Mutants of a nanobody against a DUF4102 domain-containing protein

The target is a DUF4102 domain-containing protein from Rhodobacterales.

Target sequence: MTAPLFHRETDDRYHGEIARHGRFRVVACKDGLQWIVQRRKAGAGGRWVALGYFRTRDALLRLWTALDCPVGPDLAHLPRTFGGSAHG

Starting nanobody, numbered sequentially rather than by an antibody scheme: EVQLVESGGGLVQPGGSLTLSCAASGSSISTYFMAWYRQAPGKKRELVAGINTGLSDAYMDSVKGRFTISRDNAKNSVYLQMNSLRAEDTAVYYCAAISIRHGELDYWGQGTLVTVSS

This is the structural model for those sequences.
Amino acid sequence: MTAPLFHRETDDRYHGEIARHGRFRVVACKDGLQWIVQRRKAGAGGRWVALGYFRTRDALLRLWTALDCPVGPDLAHLPRTFGGSAHG
Amino acid sequence: EVQLVESGGGLVQPGGSLTLSCAASGSSISTYFMAWYRQAPGKKRELVAGINTGLSDAYMDSVKGRFTISRDNAKNSVYLQMNSLRAEDTAVYYCAAISIRHGELDYWGQGTLVTVSS
């Protein structure tokens, strides 16, 4: 039995969420091409907007840490490039 | 409450350099993540570079090594040094102050045009 999937990248319950801290999160884009660092919109809607799009882990983590977000295991173990092997 | 005004845009040849400035007024920018975004005609606005309060910086992949963001909190200002400019860097560049705290608003400038053309 599969759980319901939330397919919109802007939804608070989007199924592709990788990590979250405060008003920021990282998701895999719905098309399977890249990572997105997002920020929660002000207000009650629970929606998210993109701050930046990244194909490399290094660029993603530079923005993440520049936003004062800690690097946890979910992000540290990402492959060096989106869709690549973690060891490669 | 924070007003941002960009300057320094203009026409430059490929391979050239420009320095963009963002002057803030109304309130101090010292507690904000400061960023430059750009938007080319017909394209979505994209993050170019950002810098936090501790001077750690981040760049989109395509500008890394060519652009440098800096901030001067005493002058309430942010800068973008753009070197080795390419035609694809042509865009309106916007300065933004992005709050990392819940409930606070973000602030945006009106933009400055950079055209890279021979």
């Amino acid at each position: 039995m599969t759980a319901p999937l939330f397919h919109r990248e802007t939804d608070d319950r989007y199924h592709g969420e990788i990590a979250r801290h405060g008003r920021f999160r990282v998701v895999a884009c719905k098309d399977g091409l890249q990572w997105i660092v997002q920020r929660r919109k002000a207000g009650a809607g629970g929606r998210w907007v993109a701050l930046g799009y990244f194909r490399t882990r290094d660029a993603l983590l530079r923005l993440w840490t520049a936003l004062d977000c800690p690097v946890g295991p979910d992000l540290a173990h990402l492959p060096r490039t989106f869709g690549g092997s973690a060891h490669g | 409450e924070v007003q941002l005004v960009e300057s320094g845009g203009g026409l430059v040849q490929p391979g050239g350099s420009l320095t963009l400035s963002c002057a803030a007024s109304g309130s101090s920018i010292s507690t904000y993540f400061m960023a430059w975004y750009r938007q080319a005609p017909g394209k979505k606005r994209e993050l170019v570079a950002g810098i936090n309060t501790g001077l750690s910086d981040a760049y989109m992949d395509s500008v890394k090594g060519r652009f440098t963001i800096s901030r001067d909190n005493a002058k309430n200002s942010v800068y973008l040094q753009m070197n080795s400019l390419r035609a694809e860097d042509t865009a309106v560049y916007y300065c933004a102050a992005i709050s990392i705290r819940h409930g606070e608003l973000d602030y945006w400038g009106q933009g400055t045009l950079v055209t890279v053309s021979s």

All structures and binding effects described here are computed predictions, not experimental measurements.

For F33G, predicted binding to the target is lower than for the starting design. F33, in the binder's CDR1, lies against L63, A66 and L67 on a target helix. Glycine leaves no side chain to cover this hydrophobic patch, and the mutant cannot be placed reliably on the target. The starting sequence remains the working design.

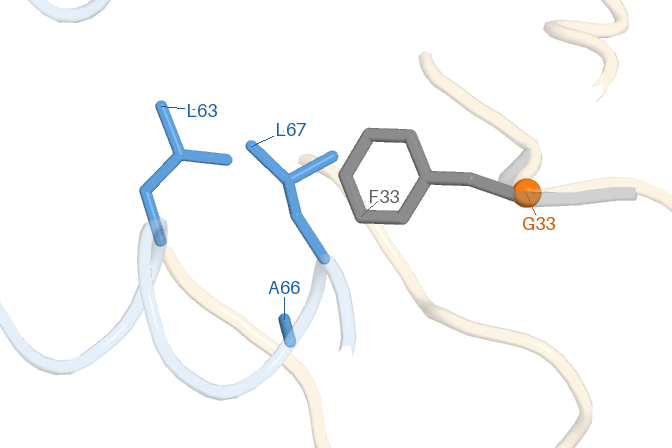
F33G laid onto the earlier design's pose, with the old side chain gray, the new residue orange and target L63, A66 and L67 blue. Only one of the repeated predictions is pictured each time, with dashes for its possible hydrogen bonds; a bond that most other predictions lack is treated as absent in the text.

F33V is expected to weaken the complex with the target. Valine is hydrophobic, yet it gives no dependable binding pose either. Its short branches probably cannot span the helix surface as the phenyl ring does, and F33 stays.

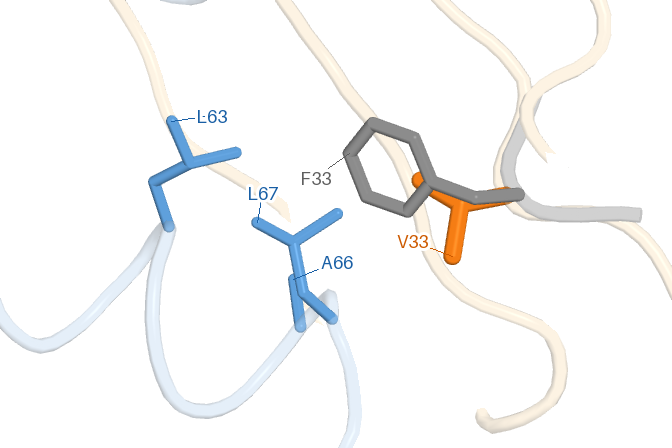
F33V with target L63, A66 and L67.

The H102I mutant is predicted to bind the target better. In CDR3, H102 only grazes target R23, whereas isoleucine settles against both G22 and R23. A branched aliphatic group may fit better over the exposed glycine backbone and the nonpolar stem of the arginine. H102I enters the working design.

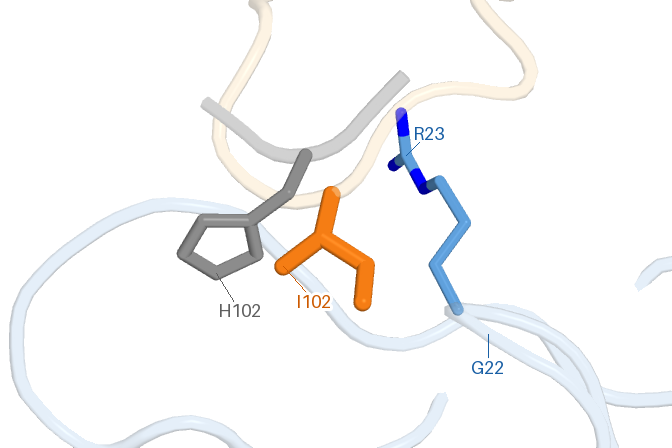
H102I with target G22 and R23.

Following D106S, the binder is expected to hold the target far less tightly. In the working design, D106 of CDR3 forms salt bridges with target R23 and R39. Serine is polar but has no charge to pair with these arginines, which probably explains why no convincing complex emerges. The mutation is dropped.

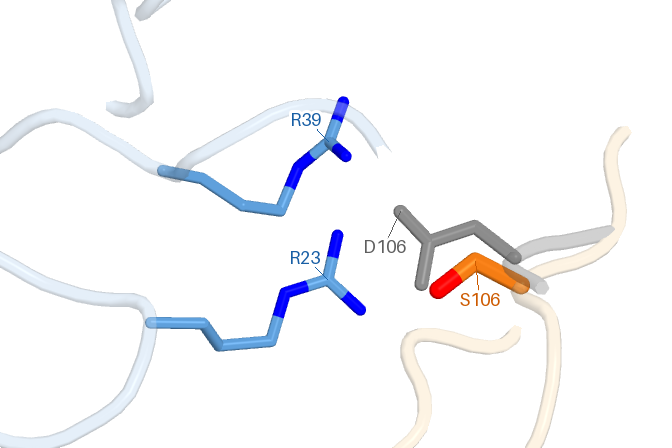
D106S laid onto the earlier design's pose, with target R23 and R39.

Set against the working design, the N52M mutant is predicted to bind much more weakly. N52, in CDR2, rests on target A66 and hydrogen-bonds to its backbone. Methionine is longer and cannot donate a hydrogen bond, so both fit and chemistry may suffer. The mutant's placement is uncertain, and N52 is kept.

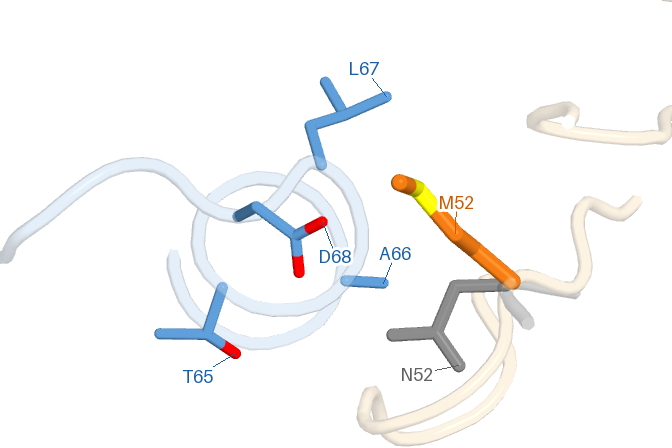
N52M laid onto the earlier design's pose, with target T65, A66, L67 and D68.

The D106G mutant, as modelled, engages the target far less strongly than the working design does. Glycine removes the carboxylate that pairs with target R23 and R39, and no reliable pose remains. The similar result with serine points to lost charge more than to added flexibility. D106 stays.

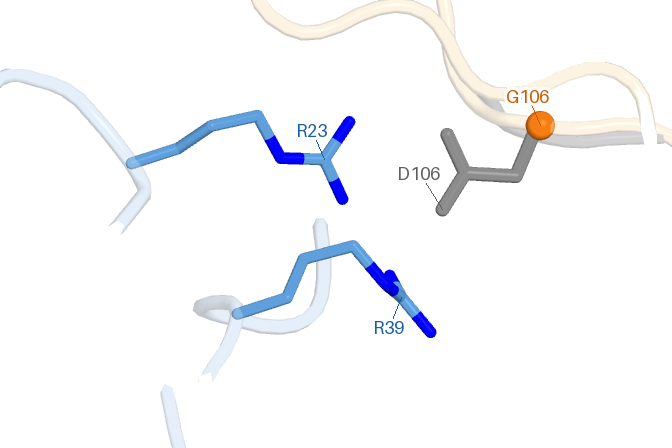
D106G laid onto the earlier design's pose, with target R23 and R39.

For S99N with I100E, computed binding is lower. Before these CDR3 mutations, S99 has a backbone hydrogen bond with target R23, and I100 leans on target F24. Afterwards the binding geometry is unclear. A charged glutamate may be unwelcome beside the aromatic ring, but the effects of the mutations cannot be separated. Neither is carried forward.

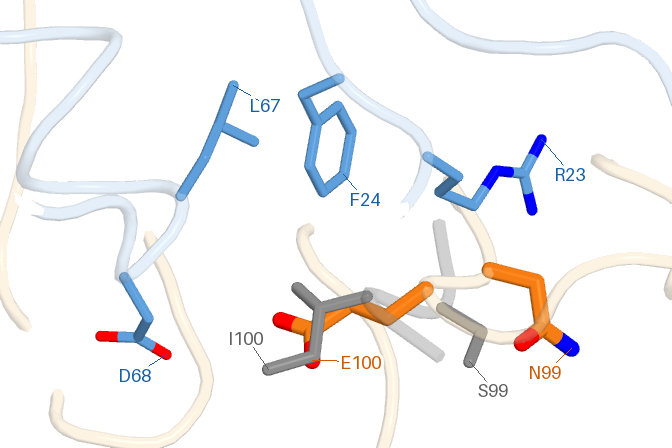
S99N and I100E with target R23, F24, L67 and D68.

I100P is expected to strengthen the complex. Isoleucine sits against target F24, while proline only brushes R23 and F24, so these contacts do not explain the gain. Proline restricts the backbone and may hold CDR3 in a shape suited to binding. The working design now carries I100P and H102I.

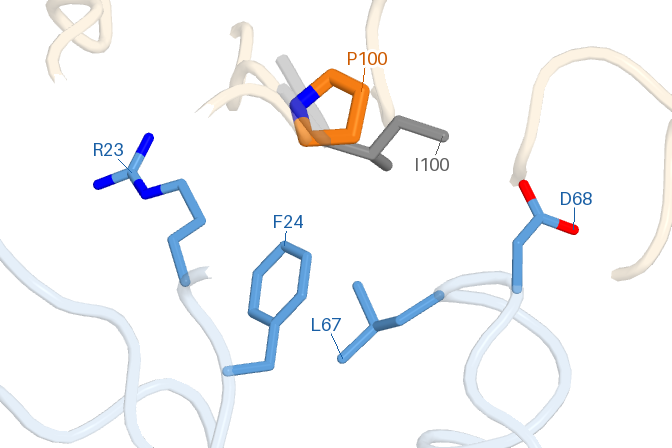
I100P with target R23, F24, L67 and D68.

The N52Y mutant is predicted to bind the target far worse. In the current working design, N52 hydrogen-bonds to target D68 as well as to the backbone of A66. Tyrosine can form hydrogen bonds, but its bulky ring probably puts the hydroxyl in an unsuitable place. The mutant has no well-defined pose and is set aside.

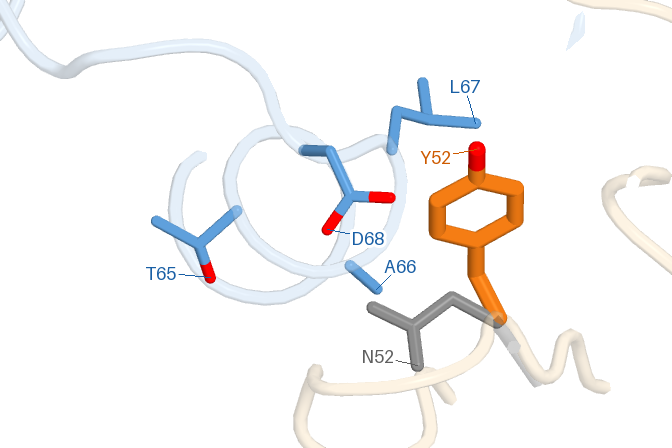
N52Y laid onto the earlier design's pose, with target T65, A66, L67 and D68.

Following F33S, the binder is expected to bind much less tightly. A small polar side chain replaces the ring covering target L63, A66 and L67, and the complex can no longer be modelled with confidence. Together with glycine and valine, this suggests that the patch needs a large hydrophobic partner. F33 is retained.

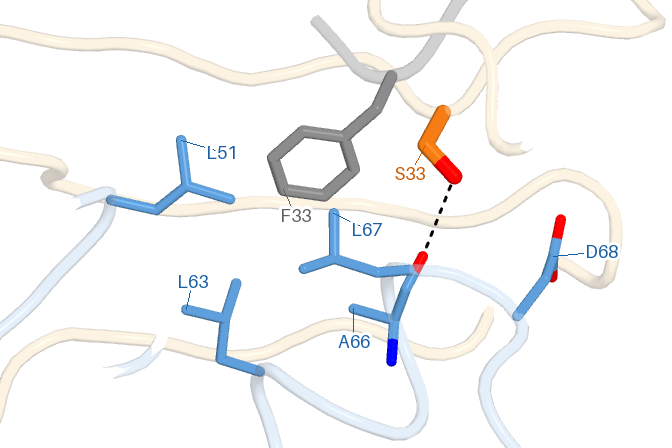
F33S with target L51, L63, A66, L67 and D68.

Compared with the working design, the G103S mutant is the weaker predicted binder. G103, in CDR3, makes marginal contact with target A42. Serine finds no consistent partner, and elsewhere the binder's framework residue L47 loses its packing against target G52. Adding a side chain may alter the loop and shift how the binder sits. Glycine stays.

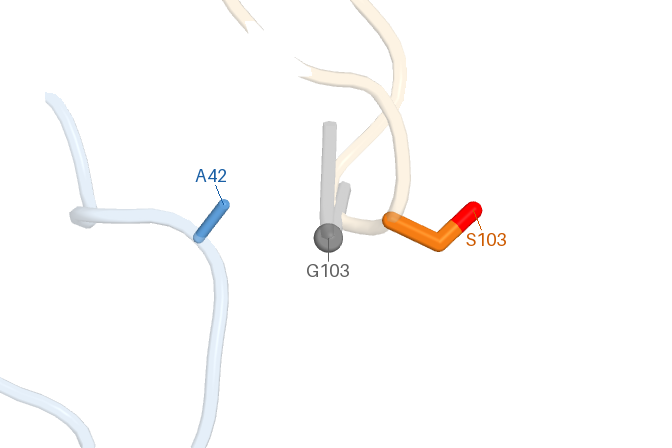
G103S with target A42.

The G103M mutant is modelled as engaging the target less strongly than the working design. Methionine merely skims target A42 and G43, while binder I98 loses its packing against target L51. Since a small polar residue and a long nonpolar one both cost contact elsewhere, the loop may depend on glycine's conformational freedom. G103M is not kept.

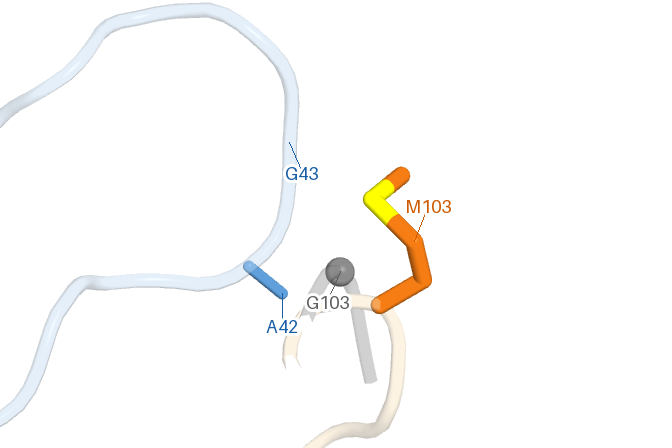
G103M with target A42 and G43.

For N52H with S56I, predicted binding is far lower. In CDR2, N52 hydrogen-bonds to target A66 and D68, and S56 lightly touches A66. The double mutant has no trustworthy pose. The earlier replacements of N52 make histidine a plausible cause, although the isoleucine could also contribute. Both mutations are dropped.

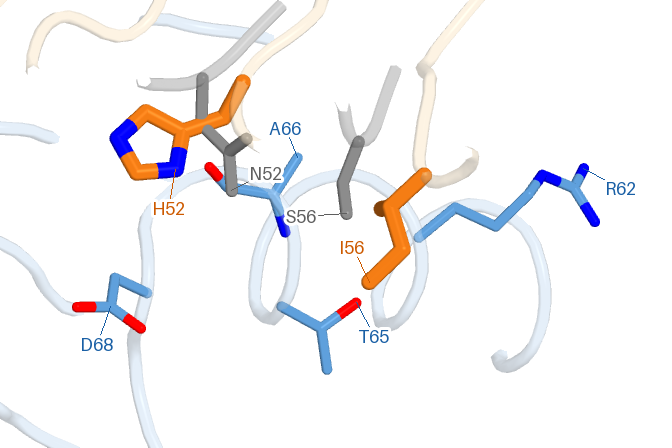
N52H and S56I with target R62, T65, A66 and D68.

S56A is expected to leave the strength of the complex about unchanged. Alanine, like serine, makes only glancing contact with target A66, which suggests that the serine hydroxyl contributes little. The working design keeps S56.

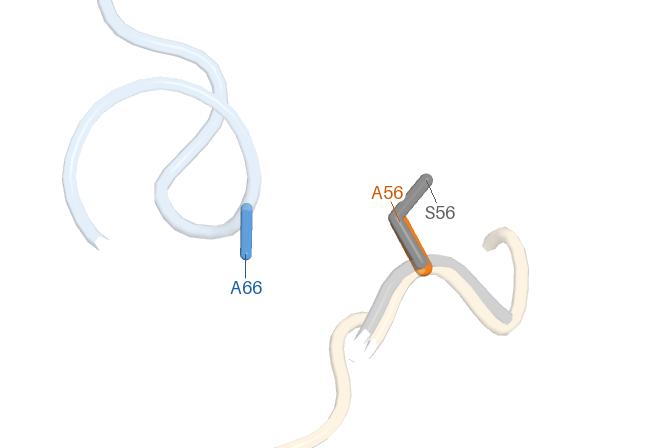
S56A with target A66.

The S56T mutant is predicted to bind the target better. Where serine hardly reaches target A66, threonine packs against it. Its extra methyl group probably closes a gap that serine and alanine both leave open, giving the target's small nonpolar side chain a matching surface. S56T joins the working design.

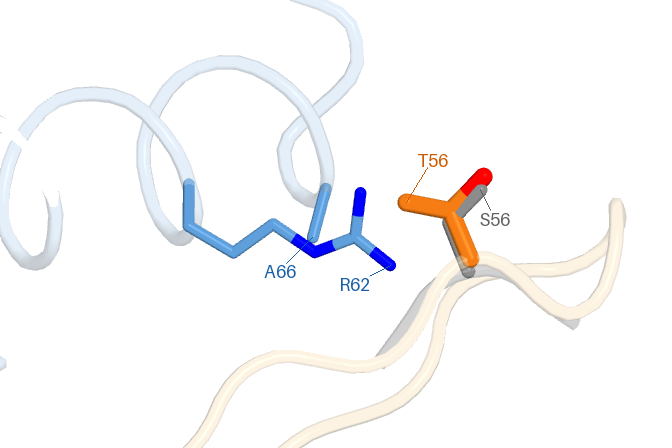
S56T with target R62 and A66.

Following D57T, the binder is expected to bind about as tightly as the working design. D57, in CDR2, has a salt bridge and a backbone hydrogen bond with target R62, and threonine keeps only a faint contact. Binder K64, however, comes to lie against R62, which may offset the loss. This salt bridge appears dispensable, but with nothing gained, D57 stays.

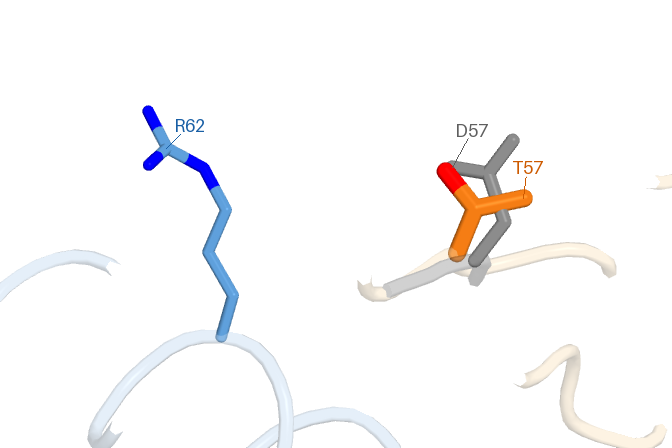
D57T with target R62.

Against the working design, the mutant with T53S and L55G is predicted to bind more tightly. Neither CDR2 position contacts the target consistently, before or after, so direct interactions do not account for the result. The smaller residues might help the loop present the binder's neighbouring N52 and T56. Neither mutation can be credited alone, and both are carried forward.

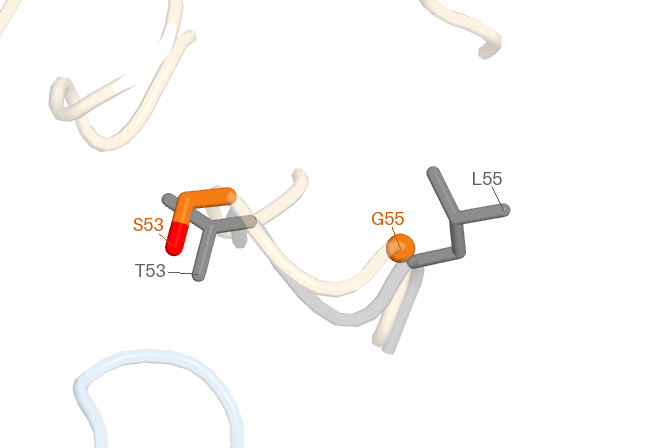
T53S and L55G, with no target residue near enough to be drawn.

The D106Y mutant is computed to engage the target far less strongly than the working design. Tyrosine cannot reproduce the aspartate's salt bridges with target R23 and R39, and the binder finds no clear placement. A large aromatic residue thus shares the fate of serine and glycine, which supports a need for negative charge here. D106 is retained.

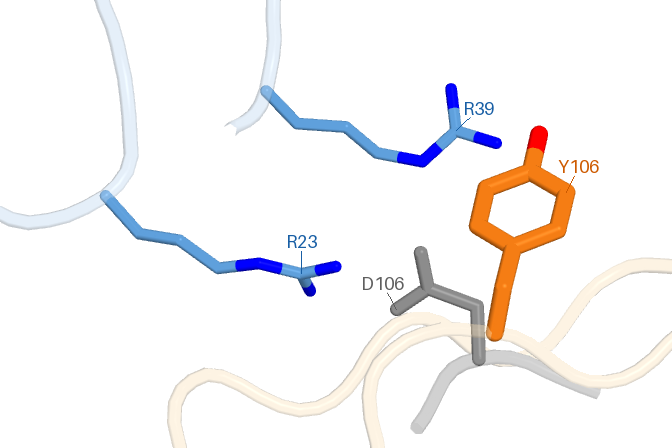
D106Y laid onto the earlier design's pose, with target R23 and R39.

The best design overall carries T53S, L55G, S56T, I100P and H102I. It is predicted to bind far better than the starting design, and its interface is modelled with confidence.

Final sequence: EVQLVESGGGLVQPGGSLTLSCAASGSSISTYFMAWYRQAPGKKRELVAGINSGGTDAYMDSVKGRFTISRDNAKNSVYLQMNSLRAEDTAVYYCAAISPRIGELDYWGQGTLVTVSS

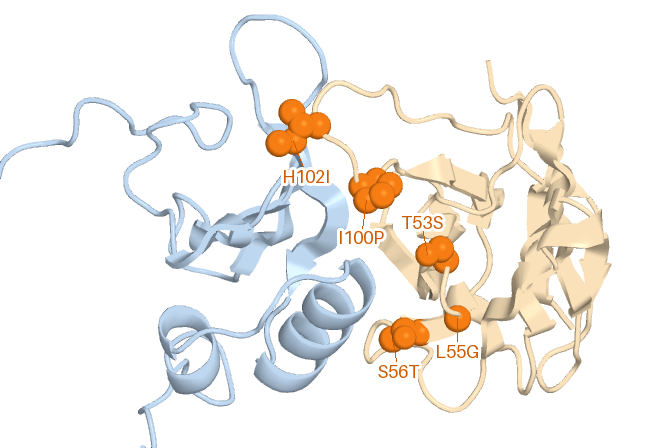
The whole final complex, with the target pale blue, the binder pale orange and the side chains that differ from the start as orange spheres.

The predictions favor a binder built around F33, N52 and D106. Position 33 calls for a large hydrophobic side chain over target L63, A66 and L67. Position 52 suits a compact amide that can hydrogen-bond to target D68 and the backbone of A66. Position 106 calls for a negative charge facing target R23 and R39.

Around these residues, the predictions favor close packing, with binder I102 against target G22 and R23, and binder T56 against target A66. In the final model, binder I98 also lies on target F24 and L51, binder A58 meets target R62 and L63, and binder S99 keeps its backbone hydrogen bond with target R23. The nanobody framework takes part too: its Y37 hydrogen-bonds to the backbone of target L51, its L47 rests on target G52 and L63, its M60 meets target F54, and its D61 hydrogen-bonds to the target's own T56.

Binder residues with little direct contact also matter, possibly through loop shape. The predictions prefer proline at 100, glycine at 103, and S53 together with G55. They argue against small residues at 33, bulkier replacements for N52, uncharged residues at 106, an added side chain at 103, and the combination of S99N with I100E.